Designing a minibinder for ribosomal protein uS17

The target is bacterial small ribosomal subunit protein uS17.

Target sequence: MTKRKAKKTELGVVTSDKMPKTIIVKVERRVKHPVFGKFINRFTIYKAHDETEQAQTGDLVEIAETKPYSKTKKFRLIKIVKKYEAIEENTAAAPETAGTPQAAASSQGDVQL

Starting binder: SIEEYRRFWRLYRDELRRLMRERLGMDDDMIDLVMDMVEEDIEIGIDPVVTLRMMRGSVAGVDEDDWLEVVEIMAERRDRLRASQ

Predicted structure:
């Protein structure tokens, strides 16, 4: 049994969705620097195929390794794990016209199935 | 030192951005991600050149040999700056 095509999956945030059927996904990891002993943020930038173009910048997505579509596109979108909700969090920019409190938070409950 | 890394960055970050755009074909979104990572690492005491070397193979669509060529340019800038101190 050969060791090719191990199903590697990654969980990351979409950072660009401007290309046709292609998303750029940032997978972030915290690692301890071997010399300084401090935790640092490390990420890998992946290009993934998004056939239906459902993913948007900011979405938390799961991607899986697949046969390369090209030199640079070796992953494809499996599912959107969490949609980005910037509108509710991004109201610090002075909502002067809205006198009504927008008690935002739709359900924050667990999503275990 | 962090001050040494900040000075290096201030002097050469624009050149690095141009190299990434022109030699590596990176778009601004990808460039910004790299620049942010280097800046964060500087503030915790990590040499920008070390961060760039650790990112070899971490940028989709960028040839690793071309990436390392850009890193070597930055390493020479860093070494020259150190020698002048």
């Amino acid at each position: 049994m050969t060791k090719r095509k191990a199903k590697k999956t990654e969980l990351g945030v979409v950072t660009s969705d401007k290309m046709p059927k292609t998303i750029i996904v940032k997978v972030e990891r915290r690692v301890k620097h071997p010399v300084f002993g401090k935790f640092i943020n490390r990420f890998t930038i992946y290009k993934a195929h998004d056939e239906t173009e459902q993913a948007q910048t900011g979405d938390l997505v799961e991607i899986a390794e697949t046969k390369p579509y090209s030199k640079t596109k070796k992953f494809r979108l499996i599912k959107i794990v969490k949609k980005y909700e910037a509108i509710e969090e991004n109201t610090a920019a002075a909502p002067e016209t809205a006198g009504t409190p927008q008690a935002a938070a739709s359900s924050q409950g667990d999503v275990q199935l | 030192s962090i001050e040494e890394y900040r000075r290096f960055w201030r002097l050469y970050r624009d050149e690095l951005r141009r190299l990434m755009r022109e030699r590596l074909g990176m778009d601004d979104d990808m460039i910004d991600l790299v620049m942010d990572m280097v800046e964060e690492d500087i503030e915790i005491g990590i040499d920008p050149v070390v961060t760039l070397r650790m990112m070899r193979g971490s940028v989709a669509g960028v040839d690793e040999d071309d990436w390392l060529e850009v890193v070597e340019i930055m390493a020479e800038r860093r070494d020259r700056l150190r020698a002048s101190q």

All structures and effects on binding here come from computational prediction, not from measurement.

1. Problem: Judge the candidate with M37N and E40M in binder helix 2: does predicted binding drop from the starting template? Solution: Yes, it drops. Neither design can be placed reliably on the target, so contacts cannot explain why. The template stays.

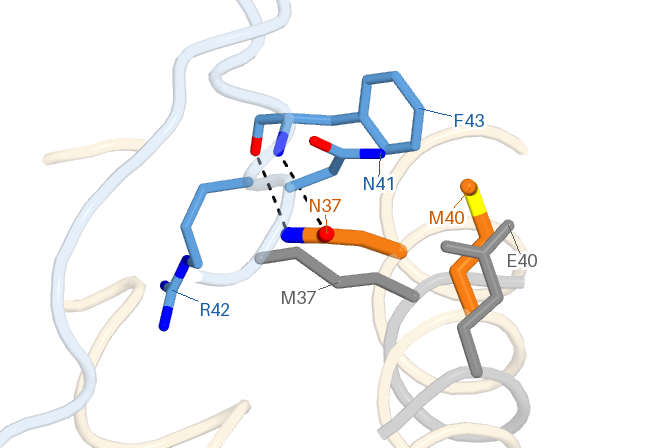
M37N and E40M near target N41, R42 and F43, with old side chains gray, new ones orange and target residues blue. The close-ups each come from a single predicted structure, whose polar contacts are dashed; the text counts only contacts that most of the models share.

2. Problem: Does E40M alone leave the target bound more firmly than the template does? Solution: No, about as firmly, by prediction. With either glutamate or methionine here, the binder's placement is uncertain, and the swap is set aside.

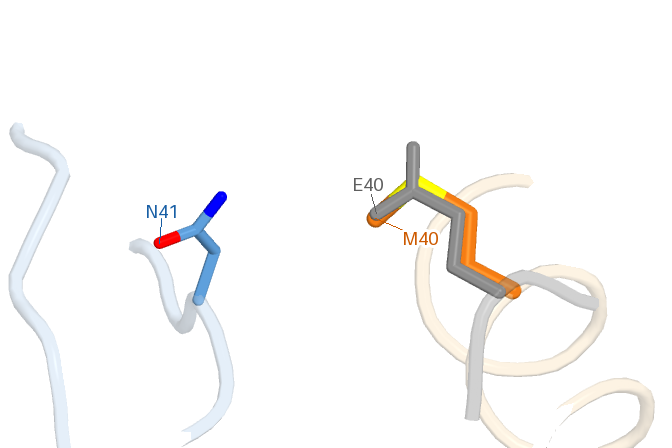
E40M near target N41.

3. Problem: Rank the loop swap A60V against the template: which binds more strongly? Solution: The candidate appears stronger in the prediction and becomes the template. A defined binding position emerges, with V60 against target Y46 and its backbone hydrogen-bonded to that of target I45. Larger and more strand-favoring than alanine, valine may help the loop pair with this target strand.

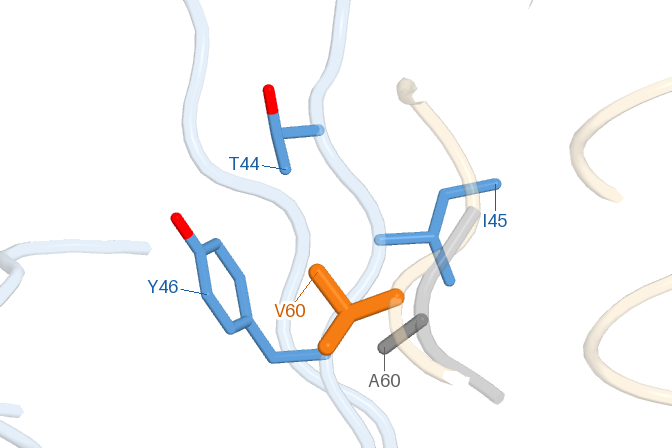
A60V near target T44, I45 and Y46, with the old binder laid onto the new pose.

4. Problem: Judge D29W in helix 2: does predicted binding drop? Solution: Yes, sharply, and the template stays. D29 hydrogen-bonds to target S16 and forms a salt bridge with target K18, whereas the candidate has no reliable placement. Bulky, uncharged tryptophan probably suits this polar spot poorly.

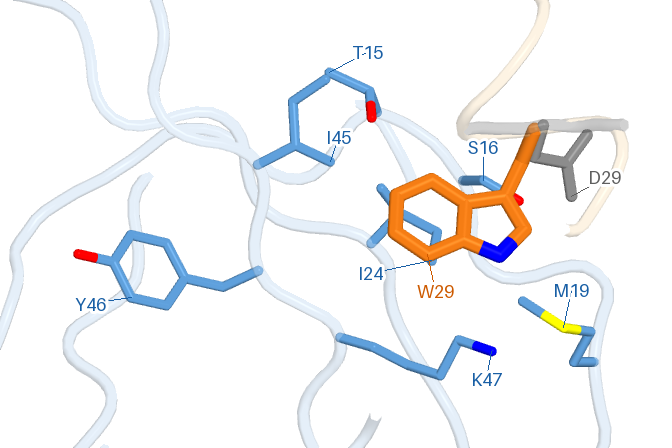
D29W near target T15, S16 and M19, with the candidate laid onto the template's pose.

5. Problem: Would M30W, in helix 2, hold the target more firmly? Solution: No, far less firmly in the model, so it is discarded. M30 nestles against target I24 and I45, but with tryptophan the binding position becomes uncertain. A rigid double ring may not fit where flexible methionine does.

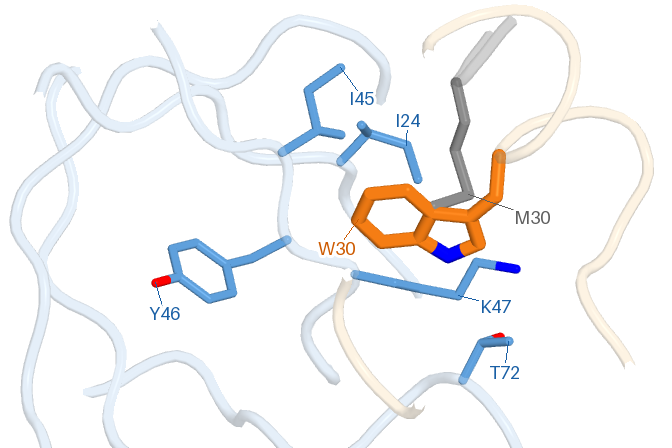
M30W near target I24 and I45.

6. Problem: Rank the loop swap D27G, together with M37K, against the template: which binds more strongly? Solution: The template is predicted stronger and stays. Glycine gives up D27's salt bridge to target K47. K37 keeps M37's contact with target F43 and hydrogen-bonds to the target N41 backbone, but binder positions 37, 41 and 54 all lose contact with target R42, perhaps because lysine repels it. New contacts from binder M55, R56 and S58 apparently do not compensate, though neither swap can be blamed alone.

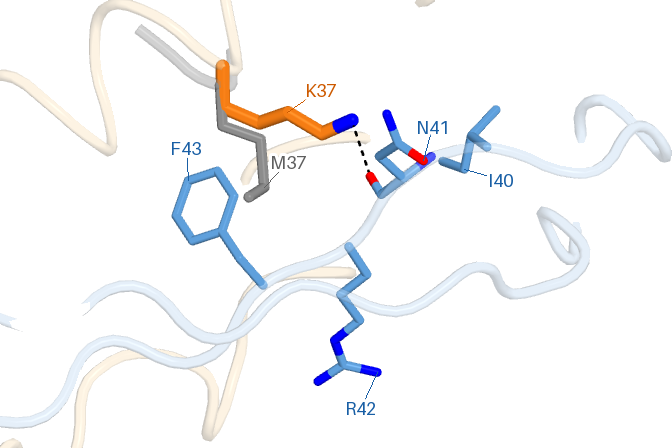
M37K near target N41, R42 and F43.

7. Problem: Judge M37N paired with V50E in helix 3: does predicted binding drop? Solution: No, it climbs, and both swaps enter the template. M37 rests against target R42 and F43; N37 keeps the F43 contact and hydrogen-bonds to the target N41 backbone. Binder S58 gains a hydrogen bond to the target F43 backbone. V50 only grazes target H33, and E50 makes no lasting contact. The neutral amide plausibly suits the exposed strand backbone, but the swaps' effects are not separated.

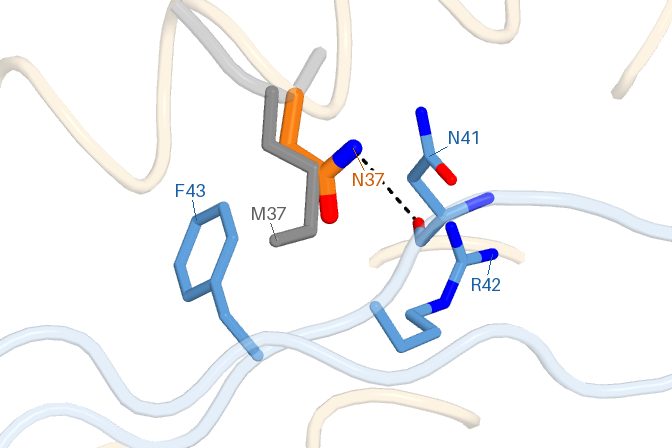
M37N near target N41, R42 and F43.

8. Problem: Do D41K in helix 2 and I46V in the following loop leave the target more firmly bound? Solution: No, the predicted hold is far weaker, with no dependable placement, and both are dropped. D41 forms a salt bridge with target R42, and I46 lies against target H33 and F36. Charge reversal, a shorter nonpolar side chain, or both could be responsible.

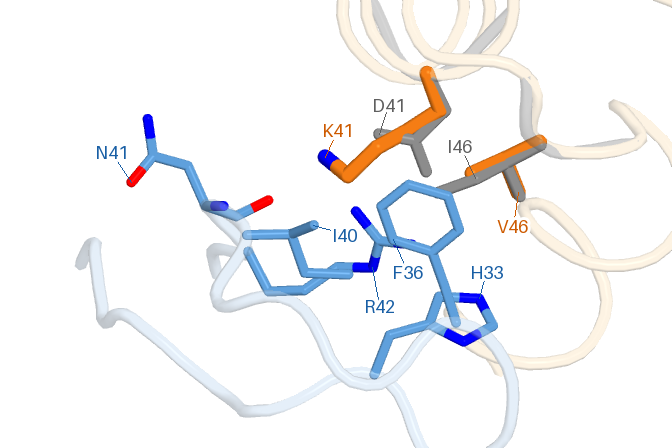
D41K and I46V near target H33, F36 and R42, with the candidate laid onto the template's pose.

9. Problem: Rank L33E with I44L, both in helix 2, against the template: which binds more strongly? Solution: Neither; they look equivalent in the prediction, so the template stays. L33 touches target T15, F43 and I45. E33 keeps the last two and trades T15 for a salt bridge to target K26, possibly an even exchange. Either residue at position 44 only brushes the target.

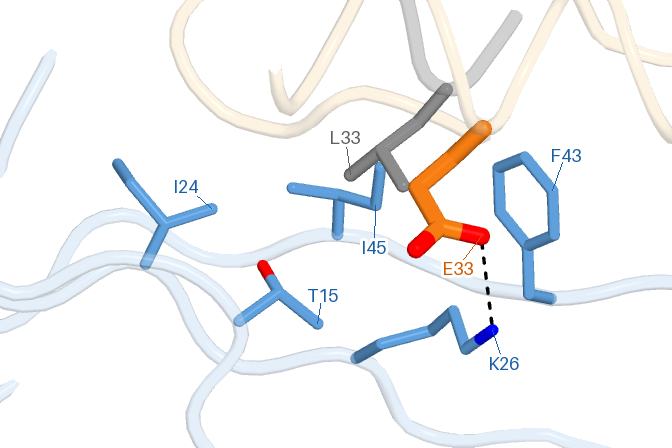
L33E near target T15, K26, F43 and I45.

10. Problem: Does E40M tighten the current template's hold on the target? Solution: No, the modelled hold loosens, and the swap is left out. Neither E40 nor M40 keeps a steady contact, but binder N37 loses its hydrogen bond to the target N41 backbone, suggesting an indirect cost.

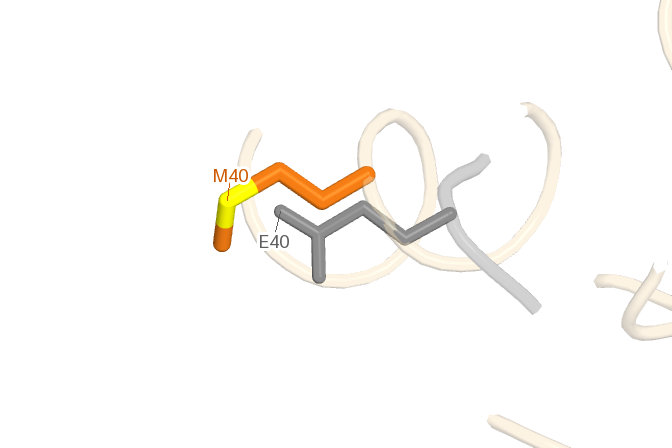
E40M, with no target residue close enough to draw.

11. Problem: Judge D27Q together with M55W in helix 3: does predicted binding drop? Solution: Yes, steeply; the binder's position becomes uncertain, and neither swap is kept. Neutral glutamine cannot reproduce D27's salt bridge to target K47, and tryptophan may crowd the place where M55 meets target F43. Either could account for the loss.

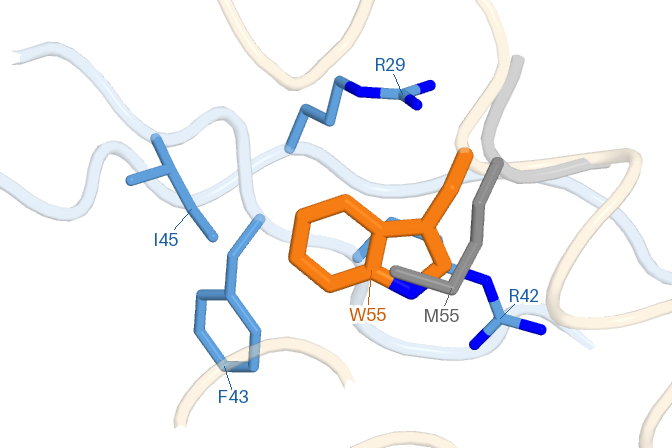
M55W near target R42, F43 and I45.

12. Problem: Do D36E and E40M, a turn apart in helix 2, leave the target more firmly bound? Solution: Yes, far more firmly by prediction, and both join the template. Previously neither position has a steady partner; now both lie against target F43, and M40 also meets target N41. Binder N37 adds hydrogen bonds to target R42 and the F43 backbone, while binder S58 loses its bond to that backbone. Glutamate's extra reach may help seat the helix. Since E40M alone fares worse, the gain seems to need D36E, by itself or in partnership.

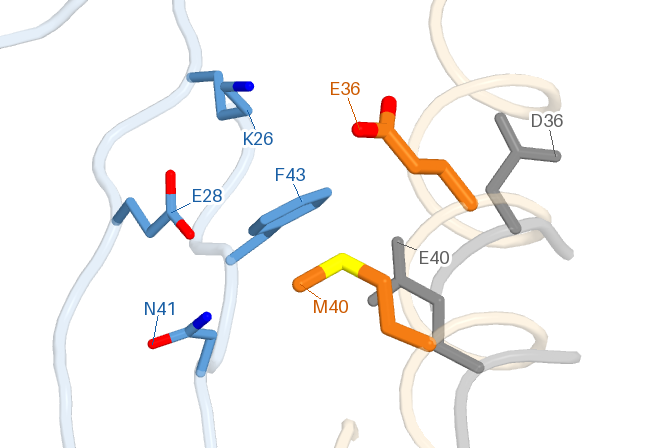
D36E and E40M near target K26, E28, N41 and F43.

13. Problem: Rank M55W with V60L against the template: which binds more strongly? Solution: The template, by a wide computed margin, so it stays. M55 lightly touches target R42 and F43, while V60 pairs with the target I45 backbone and contacts target Y46. The candidate has no trustworthy placement. Tryptophan's bulk or leucine's weaker preference for strands may be the cause.

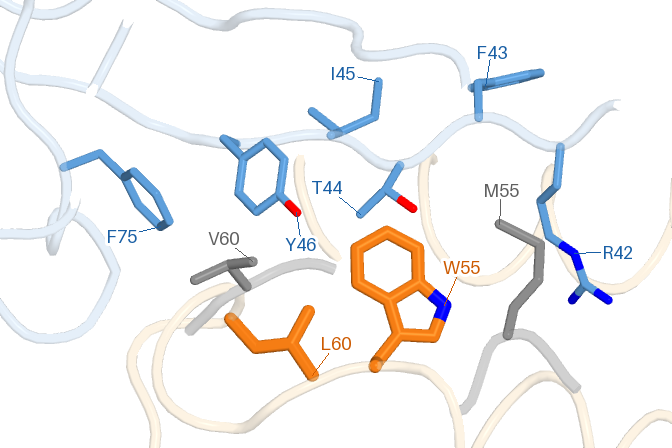
M55W and V60L near target R42, F43, I45 and Y46.

14. Problem: Judge N37I: does predicted binding drop? Solution: Yes, greatly, leaving no clear binding position, and asparagine is retained. N37 hydrogen-bonds to target R42 and to the backbone of target N41 and F43. Isoleucine's side chain cannot make such bonds, and its branched shape may fit less easily than the earlier methionine.

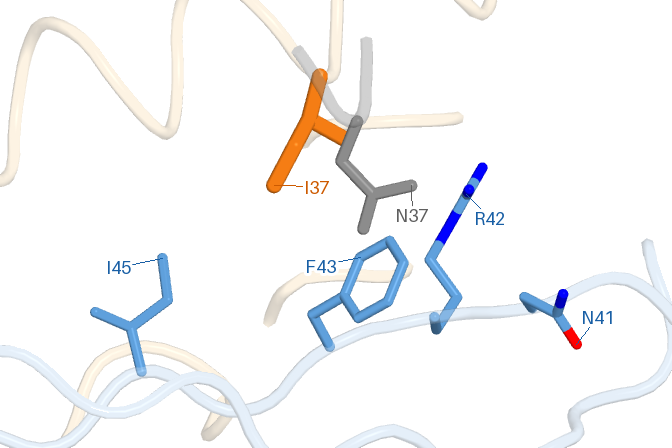
N37I near target N41, R42 and F43.

15. Problem: Would D27K with E36F grip the target more firmly? Solution: No, the expected grip is much weaker and the placement unresolved, so the template stands. Lysine puts a positive charge where D27 pairs with target K47, and phenylalanine may be too bulky where E36 meets target F43. Their separate costs are unknown.

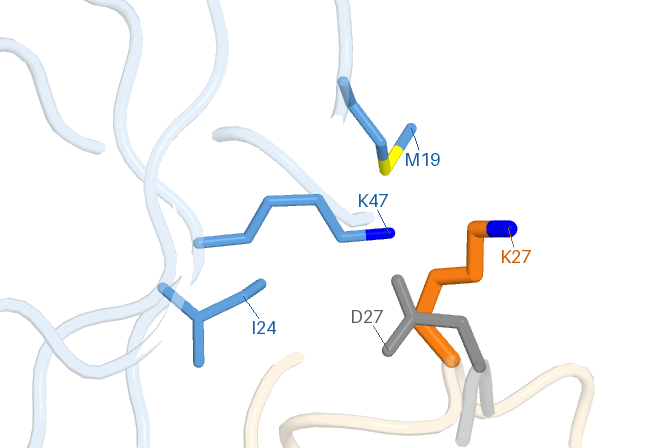
D27K near target M19, I24 and K47, with the candidate laid onto the template's pose.

16. Problem: Rank D29P, plus the loop swap G61P, against the template: which binds more strongly? Solution: The template is predicted far stronger and stays; the candidate cannot be placed with confidence. Proline cannot supply D29's polar links to target S16 and K18. G61 only skims target K71 and T72, but proline there could distort the backbone beside binder V60. Either swap may matter.

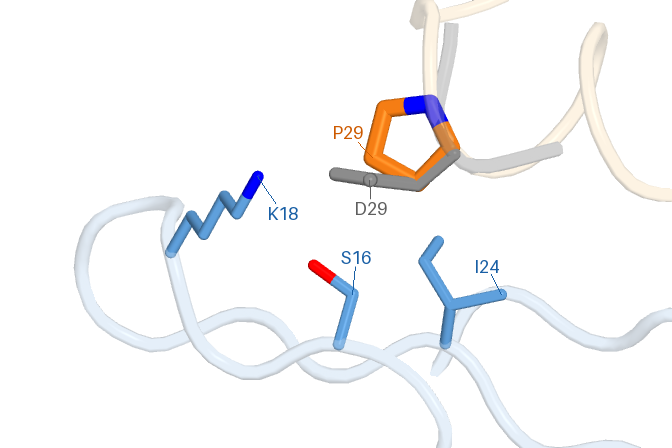
D29P near target S16, K18 and I24.

The best design carries D36E, M37N, E40M, V50E and A60V. It has a confidently modelled interface and is predicted to bind far better than the start.

Final binder: SIEEYRRFWRLYRDELRRLMRERLGMDDDMIDLVMENVEMDIEIGIDPVETLRMMRGSVVGVDEDDWLEVVEIMAERRDRLRASQ

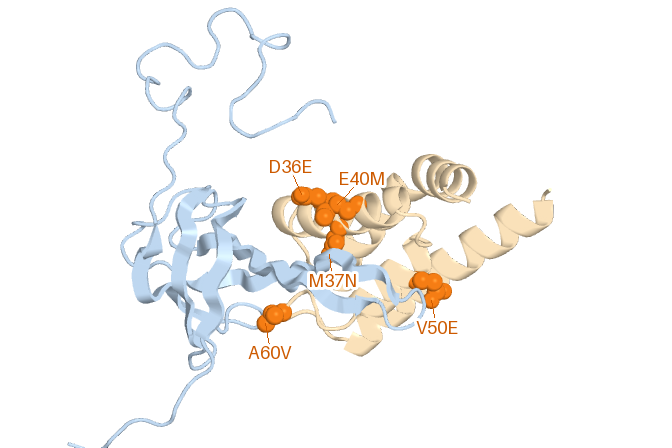
The final complex, with the target pale blue, the binder pale orange and changed side chains as orange spheres.

The predictions favor a binder that lays helix 2 and a loop along the target strand from N41 to K47. At the center, binder N37 supplies a neutral amide for hydrogen bonding, while the long, flexible E36 and M40, introduced together, cover target F43. Binder V60 offers a compact, branched side chain to target Y46 and, like binder S58, pairs with the target I45 backbone.

Around this center, the modelled interface uses acidic binder residues 27, 29 and 41 opposite target K47, K18 and R42, respectively. Nonpolar binder M30 covers target I24 and I45, and binder I46 meets target F36. Position 33 appears to accept leucine or glutamate.

The predictions disfavor tryptophan at binder position 29 or 30 and isoleucine at 37. On the less certain evidence of paired swaps, they also argue against removing the acids at 27 and 41, placing large aromatics at 36 or 55, and introducing proline at 29 or 61.